The target is a bacterial protein containing a polymerase nucleotidyl transferase domain, and the sequence used may cover just one domain of it.

Target sequence: MEYEPIFTEPGFHDIKFEDFENIFVNPFDNPNRRKFLFENFKKLWYKLEKMGADFEIWIDGSFMTEKTEPKDIDMAILHTPEQINRLSSEKKEILKYLFANPQGTKSRCCCDVYFIPNIHPAEMNYWKNWFGYSRNKQPRGIAKLFIHA

Starting binder, a 124-residue nanobody: QVKLEESGGGLVQAGGSLRLSCAASERADRIYSMAWFRQAPGAEREFVAVIFWRFGSTYYADSVKGRFTISRDNAKVTVYLQMNNLKREDTAVYFCAVQLKPYTLVYLPEGYYWGQGTQVTVSS

Predicted structure:
């Protein structure tokens, strides 16, 4: 079943973190699942915010539709390799804990995450197309959030 | 289940060159990236270079940039590391690695399938 998208225009929609709950949670009549997903996403967000590196977060999938109870949040987390290489060993261990086992990440955070180095425009365009279409090849809006160092 | 077969290591004098090869038992269209890492005695495994399979984009550790070149042969599903102007500090076991999906950092060891390694020794 394909649900209607929350954003009618395809492509990137810049979302501030403080607006996230009012866009993706509060408008839903029975928002318990979405609130649960948001609480887990919020924990991930705060851990990333403490890294001291820039992250660009793209969200797609059923979470970006009118589906009341999506199973998880599908996302890409884009990062600058140079900034990550400069992080302390402790912070690199946190990133390993968060992302090195995709099934573990999905179980702990309900987030299905691609962790993508931003190295070349052709690679980024490939991932934009990967995240910008439904299973049925319909163009969809992508939520874009940014964490500044 | 991915199998990696490395070759090309050996002993070389400082300033010399070596070329490493690694063949993967995986279909080319299922590969996200292939990489080389190295491990000196008593040290942790460190990133050397990566090639992203779809478009051939590359990324290098600062310590090897300009001296090493990573490349691929799509038909043989094989990655190469051309190592020029070798220094004593390049002495290490070099590991071929493959990542099928971008689940983790490409420059950290986690998330890769690993080869058994090939020794590179750079003498005075």
């Amino acid at each position: 079943m394909e649900y209607e998208p929350i954003f009618t225009e395809p492509g990137f929609h810049d979302i501030k973190f403080e607006d996230f709950e009012n866009i993706f949670v509060n408008p839903f009549d029975n928002p318990n699942r979405r609130k649960f997903l948001f609480e887990n996403f919020k924990k991930l967000w705060y851990k990333l915010e403490k890294m001291g590196a820039d992250f660009e977060i793209w969200i797609d999938g059923s979470f970006m539709t009118e589906k009341t109870e999506p199973k998880d949040i599908d996302m890409a987390i884009l990062h600058t390799p140079e900034q990550i290489n400069r992080l302390s060993s402790e912070k690199k261990e946190i990133l390993k804990y968060l992302f090195a086992n995709p099934q573990g990440t999905k179980s702990r955070c309900c987030c299905d995450v691609y962790f993508i180095p931003n190295i070349h425009p052709a690679e980024m365009n490939y991932w934009k197309n990967w995240f910008g279409y439904s299973r049925n090849k319909q163009p969809r809006g992508i939520a874009k959030l940014f964490i500044h160092a | 289940q991915v199998k990696l077969e490395e070759s090309g290591g050996g002993l070389v004098q400082a300033g010399g060159s070596l070329r490493l090869s690694c063949a993967a038992s995986e279909r080319a269209d299922r590969i996200y990236s292939m990489a080389w890492f190295r491990q000196a005695p008593g040290a942790e495994r460190e990133f050397v270079a990566v090639i992203f399979w779809r478009f051939g984009s590359t990324y290098y550790a600062d310590s090897v940039k300009g001296r090493f070149t990573i490349s691929r042969d799509n038909a043989k599903v094989t990655v190469y590391l051309q190592m020029n102007n070798l220094k004593r500090e390049d002495t290490a076991v070099y590991f071929c690695a493959v990542q099928l999906k971008p689940y983790t950092l490409v420059y950290l060891p986690e998330g890769y399938y690993w080869g058994q390694g090939t020794q590179v020794t750079v003498s005075s």

The site combines strand residues H79 and D112 to P117, a loop carrying I119 and H120, and helical surfaces spanning P81 to P102 and A122 to W127. Numbering is sequential along each chain and follows no antibody scheme. All structures and effects are computed, not measured, with each effect obtained by comparing how a structure prediction model scores the interfaces. Every step alters the parent sequence, meaning the best design up to that point, and is judged against it.

Step 1 changes F to R at position 52, in CDR2, and predicted affinity decreases sharply. In the parent sequence, the phenyl ring lies against target P117 and I119. The variant has no reliable modelled pose, so its contacts are unknown, but a flexible, charged side chain is probably a poor match for this nonpolar patch.

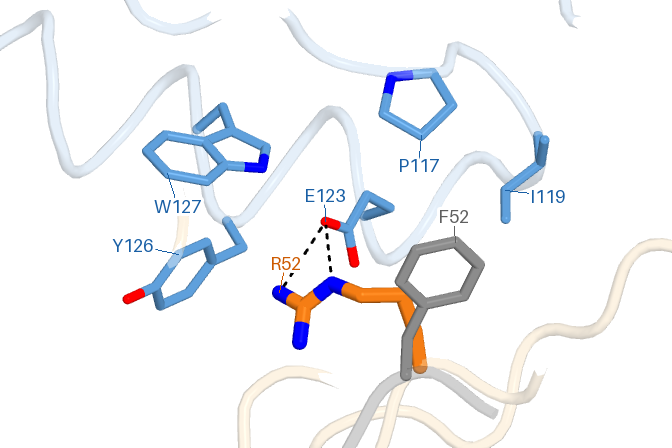
F to R at position 52 near target P117 and I119, with the old side chain gray, the new one orange and target residues blue. These views use one predicted model apiece and draw its polar contacts as dashes; the text counts only contacts that most of the models share.

Step 2 combines two CDR3 changes, Y to K at position 103 and E to L at position 110, and is predicted to be strongly deleterious. Binder Y103 rests on target P102 and Y114, while binder E110 contacts target A100 and forms a salt bridge with K96. Leucine cannot keep that charge pair. However, the model cannot place the variant with confidence, and this step alone does not separate the two changes.

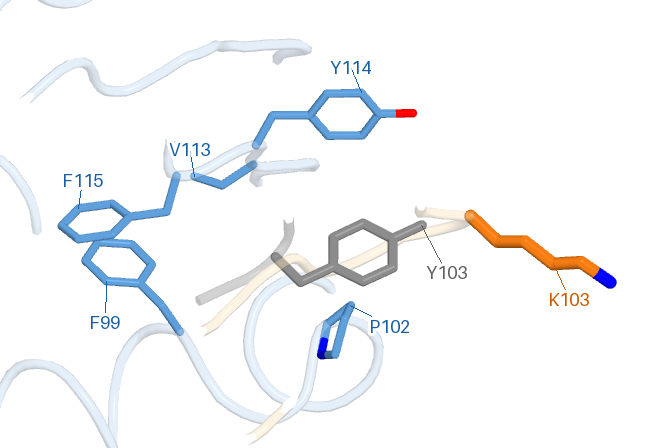
Y to K at position 103, overlaid on the parent pose, near target F99, P102 and Y114.

In step 3, Y to H at position 59 (CDR2) and E to G at position 110 make the design much less likely to bind, by the model. Binder Y59 touches target P81 and hydrogen-bonds to N85. Histidine has a shorter reach, and glycine removes the acid that pairs with target K96. No dependable pose emerges, and either loss could contribute.

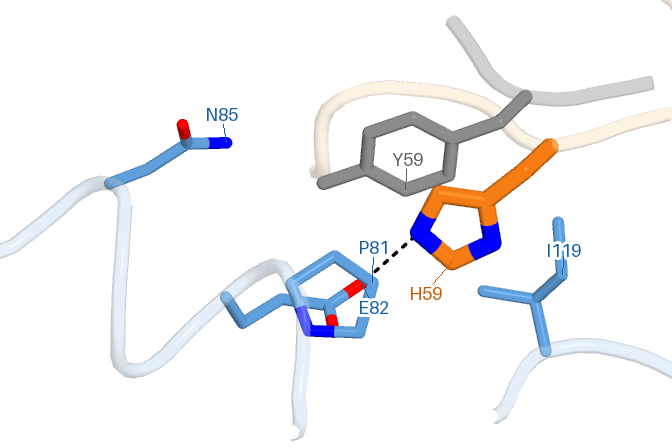
Y to H at position 59 near target P81, E82 and N85.

Step 4, with Y to I at position 32 (CDR1) and R to M at position 54 (CDR2), is far inferior by the score. Binder Y32 leans on target W127, and binder R54 both lies against target Y126 and hydrogen-bonds to it. The changes remove an aromatic ring and a hydrogen-bond donor, which may weaken the hold on this helix, although the new pose is too uncertain to show it.

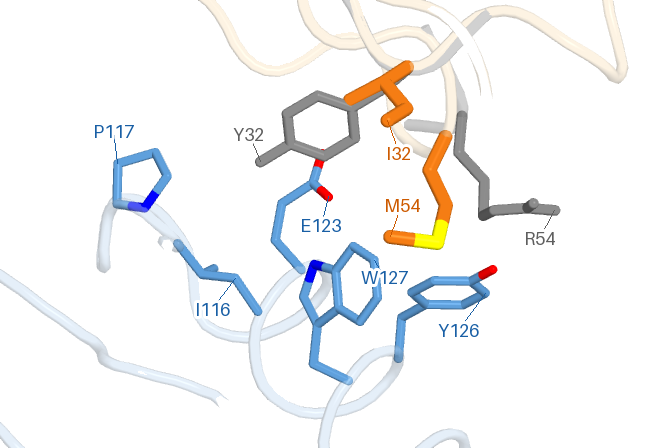
Y to I at position 32 and R to M at position 54, overlaid on the parent pose, near target Y126 and W127.

Step 5 changes P to N at position 102 and V to S at position 106, both in CDR3, with a large decrease in predicted affinity. Binder P102 nestles among target Y114, I116 and W127 and makes a backbone-to-backbone hydrogen bond with F115, whereas binder V106 only grazes target P117. Losing proline's rigid, nonpolar ring is the more plausible cause, but neither change is isolated and the variant's placement is unresolved.

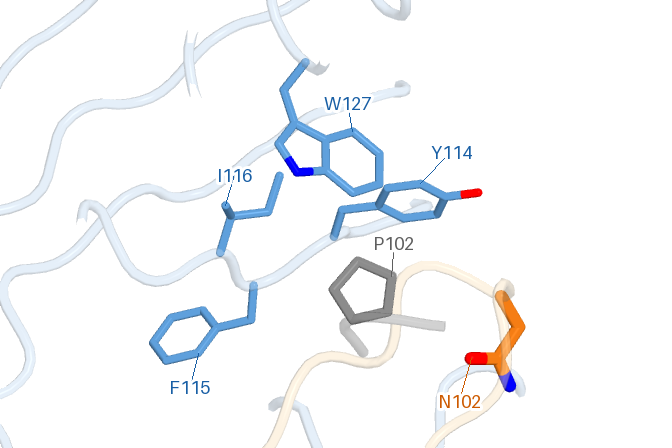
P to N at position 102, overlaid on the parent pose, near target Y114, F115, I116 and W127.

The CDR2 changes of step 6, S to F at position 57 and Y to N at position 59, are together predicted to be deleterious. Binder S57 sits at the edge of contact with target I119, H120 and E123, where a phenyl ring may be too bulky. Asparagine at 59 offers less surface to target P81 than tyrosine does. Without a trustworthy pose, both explanations remain tentative.

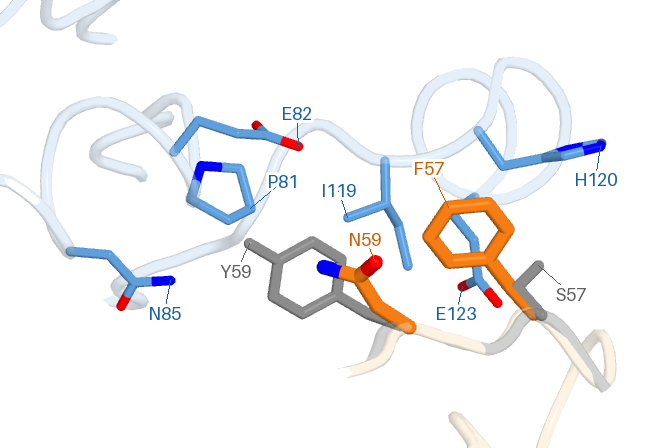
S to F at position 57 and Y to N at position 59, overlaid on the parent pose, near target P81, N85, I119 and E123.

Step 7 changes Y to N at position 107, in CDR3, and is predicted to be roughly neutral. The tyrosine hydrogen-bonds to target H79 and covers H79, P81 and I84. Asparagine gives up these contacts and hydrogen-bonds to target N85 instead. The new polar contact may offset the loss, or the position may contribute little. The parent sequence keeps tyrosine.

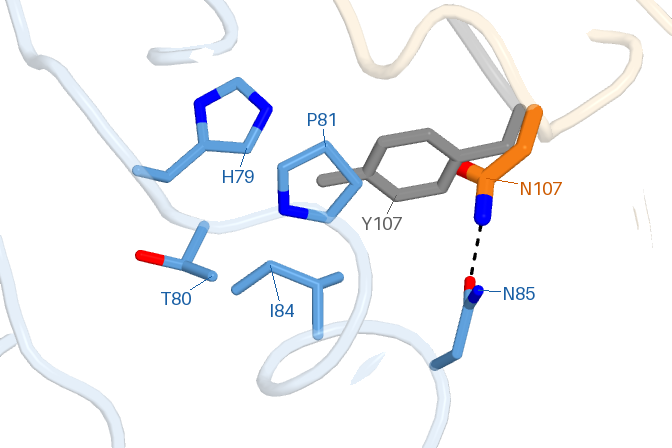
Y to N at position 107 near target H79, P81, I84 and N85.

With Y to I at position 103 and V to E at position 106, step 8 is inferior by the score and yields no well-defined complex. Branched isoleucine may not reach across target P102 and Y114 as tyrosine does, and glutamate would bring a charge close to nonpolar target P117. The share of each is unknown.

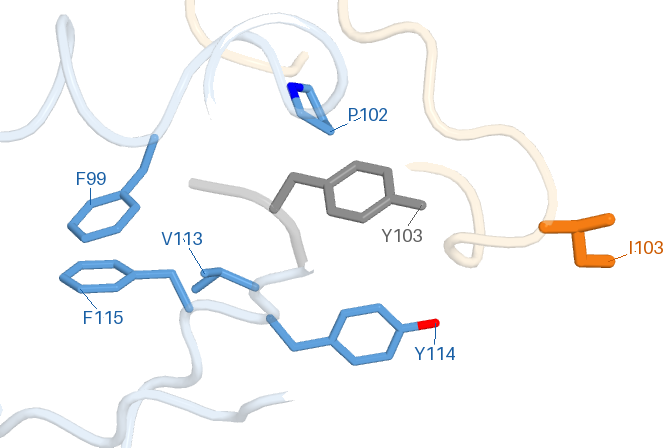
Y to I at position 103, overlaid on the parent pose, near target P102, V113 and Y114.

Step 9 pairs F to D at position 52 with Y to S at position 103, and predicted affinity decreases steeply. The rings that cover target P117 and I119, and target P102 and Y114, both give way to small polar side chains, and the pose becomes uncertain. The result agrees with step 1 in disfavoring charge at position 52, though serine may also contribute.

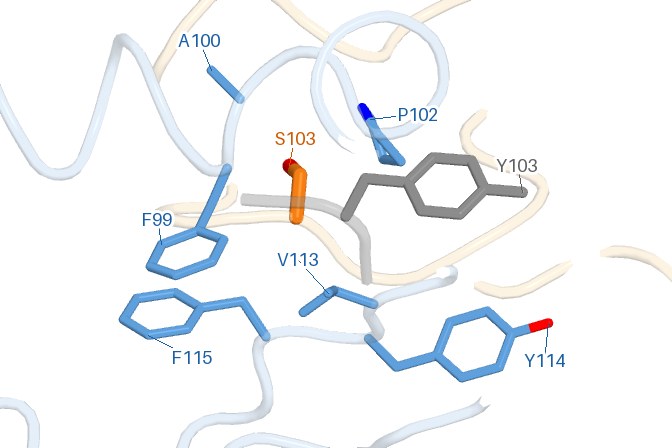
Y to S at position 103 near target F99, P102 and Y114.

Step 10 changes only Y to L at position 32 and is far less likely to bind, by the model. Leucine is nonpolar but lacks both the hydroxyl and the flat ring that meets target W127. No reliable pose is available, but this result, consistent with step 4, suggests that hydrophobicity alone is not enough here.

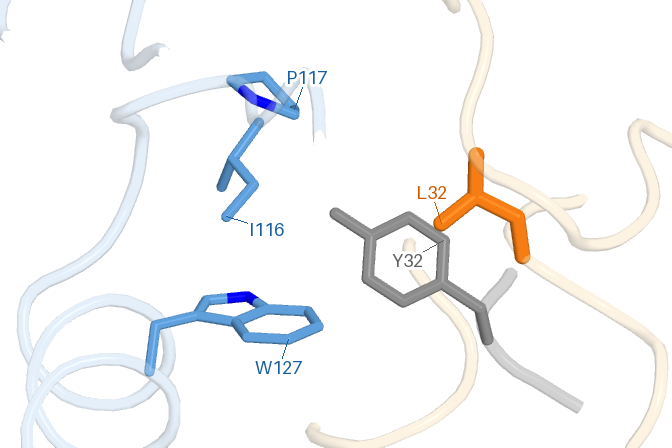
Y to L at position 32 near target I116, P117 and W127.

In step 11, Y to K at position 103 is made alone and is predicted to be beneficial. Lysine retains tyrosine's contacts with target P102 and Y114 and adds a salt bridge to D112. Its long hydrocarbon stem apparently substitutes for the ring while its amine reaches the acid. Elsewhere, binder L108 gains contact with target K96, while binder Y59 loses its hydrogen bond to target N85, binder P102 leaves target I116, and binder L105 leaves target I84. This variant becomes the parent sequence. Since step 2 contains the same lysine, its decline now points to the leucine at position 110.

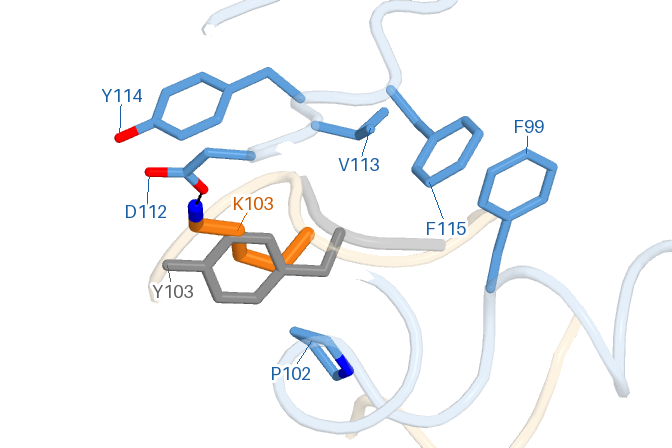
Y to K at position 103 near target P102, D112 and Y114.

Step 12 introduces E to M at position 110 and G to V at position 111, and is markedly inferior by the score. Methionine cannot form the salt bridge to target K96. Binder G111 has no persistent target contact, but valine could restrict the CDR3 backbone. The model does not settle on a pose that would distinguish these effects.

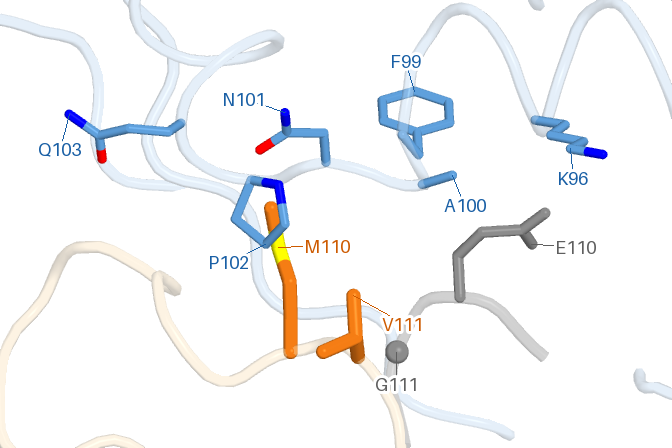
E to M at position 110 and G to V at position 111, overlaid on the parent pose, near target K96, F99 and A100.

Step 13 makes the E to M change at position 110 by itself, and predicted affinity decreases greatly, again with an uncertain pose. The valine of step 12 is therefore not needed for a large loss. Methionine is similar in length to glutamate, which suggests that the charge facing target K96 is what matters.

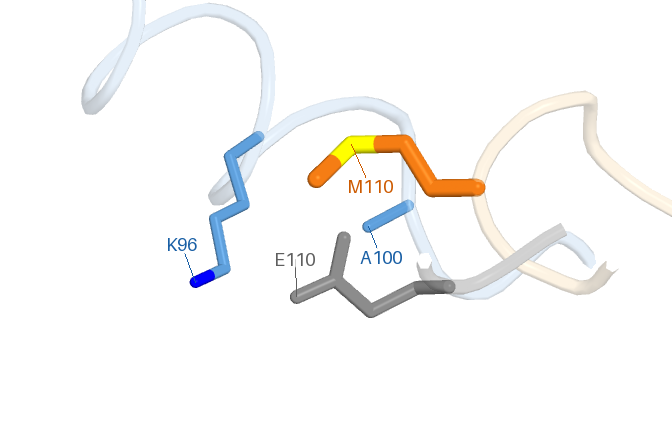
E to M at position 110, overlaid on the parent pose, near target K96 and A100.

Step 14, E to F at position 110, is predicted to be highly deleterious. A ring could in principle cover target K96 and A100, but no credible pose results. Leucine, glycine, methionine and phenylalanine differ in shape, yet all lack the negative charge and all appear in much poorer designs, supporting a role for the salt bridge.

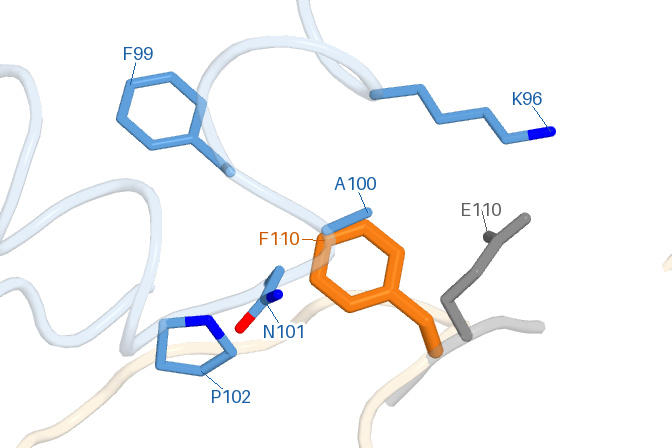
E to F at position 110, overlaid on the parent pose, near target K96, F99 and A100.

Step 15 changes L to N at position 105, in CDR3, leaving the design much less likely to bind, by the model. In the parent sequence, this leucine sits among target H79, L95 and F115. The variant cannot be placed reliably, but burying an amide in this largely nonpolar pocket would probably cost hydration with little in return.

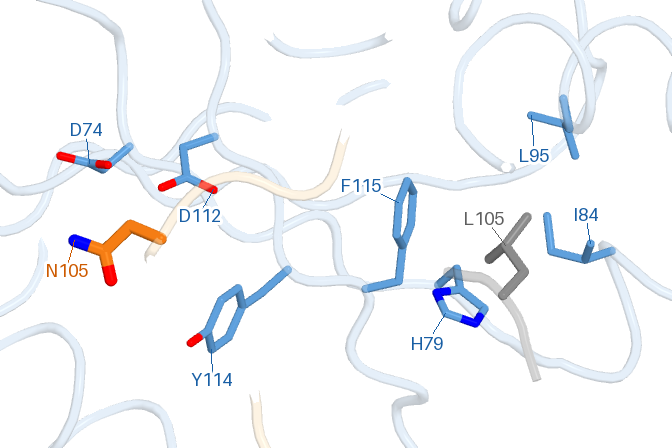
L to N at position 105, overlaid on the parent pose, near target H79, L95 and F115.

Step 16 changes K to T at position 101 and T to L at position 104, both in CDR3, and predicted affinity increases substantially. Binder K101 only brushes target Y114, and its replacement makes no lasting contact. At position 104, threonine touches target P102, while leucine covers both P102 and A100. Elsewhere, binder Y32 trades its contact with target W127 for a hydrogen bond to the target F115 backbone, binder L108 gains target K92, and binder L105 loses target H79. Wider nonpolar coverage and a shifted fit may explain the gain, but neither change is tested alone. Both are carried forward.

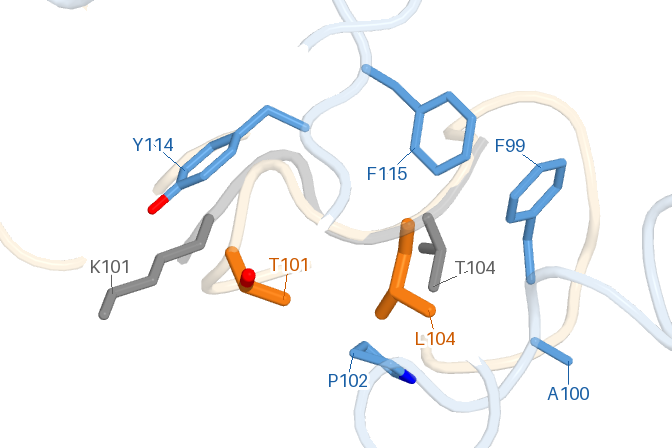
K to T at position 101 and T to L at position 104 near target A100, P102 and Y114.

The best design overall is that of step 16, which carries T101, K103 and L104. It is far superior to the start by the score, and its interface is modelled with confidence.

Final sequence: QVKLEESGGGLVQAGGSLRLSCAASERADRIYSMAWFRQAPGAEREFVAVIFWRFGSTYYADSVKGRFTISRDNAKVTVYLQMNNLKREDTAVYFCAVQLTPKLLVYLPEGYYWGQGTQVTVSS

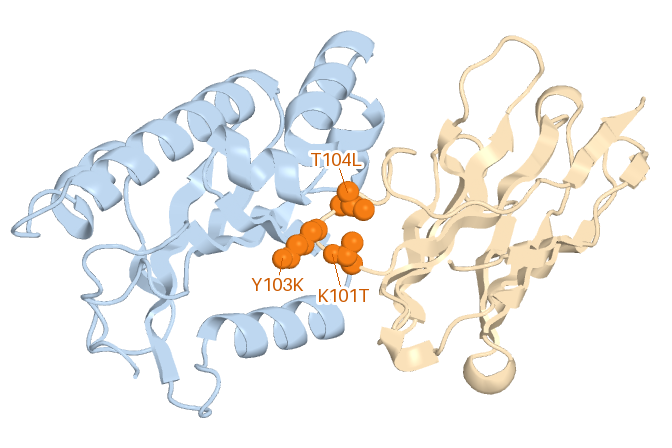
The final complex, with the target pale blue, the binder pale orange and side chains that differ from the start shown as orange spheres.

For this target, the predictions favor nonpolar contacts flanked by complementary charges. The clearest preferences, each backed by a single change, are for binder F52 on target P117 and I119, binder L105 against target L95 and F115, a long basic side chain at binder 103 reaching target D112, an acid at binder 110 facing target K96, and tyrosine at binder 32, whose hydroxyl can serve as a hydrogen-bond partner near the target strand.

Support for binder P102 against target Y114, F115 and W127, R54 on target Y126, a small S57, Y59 on target P81, and L104 with T101 comes only from paired changes. Binder F55 on target A122, E123 and Y126, and the final salt bridge between framework D62 and target R86, are untested. Position 107 tolerates either tyrosine or asparagine. The changes to avoid, by these predictions, are charge at binder position 52, a polar side chain at 105, an aliphatic one at 32, and loss of the acid at 110.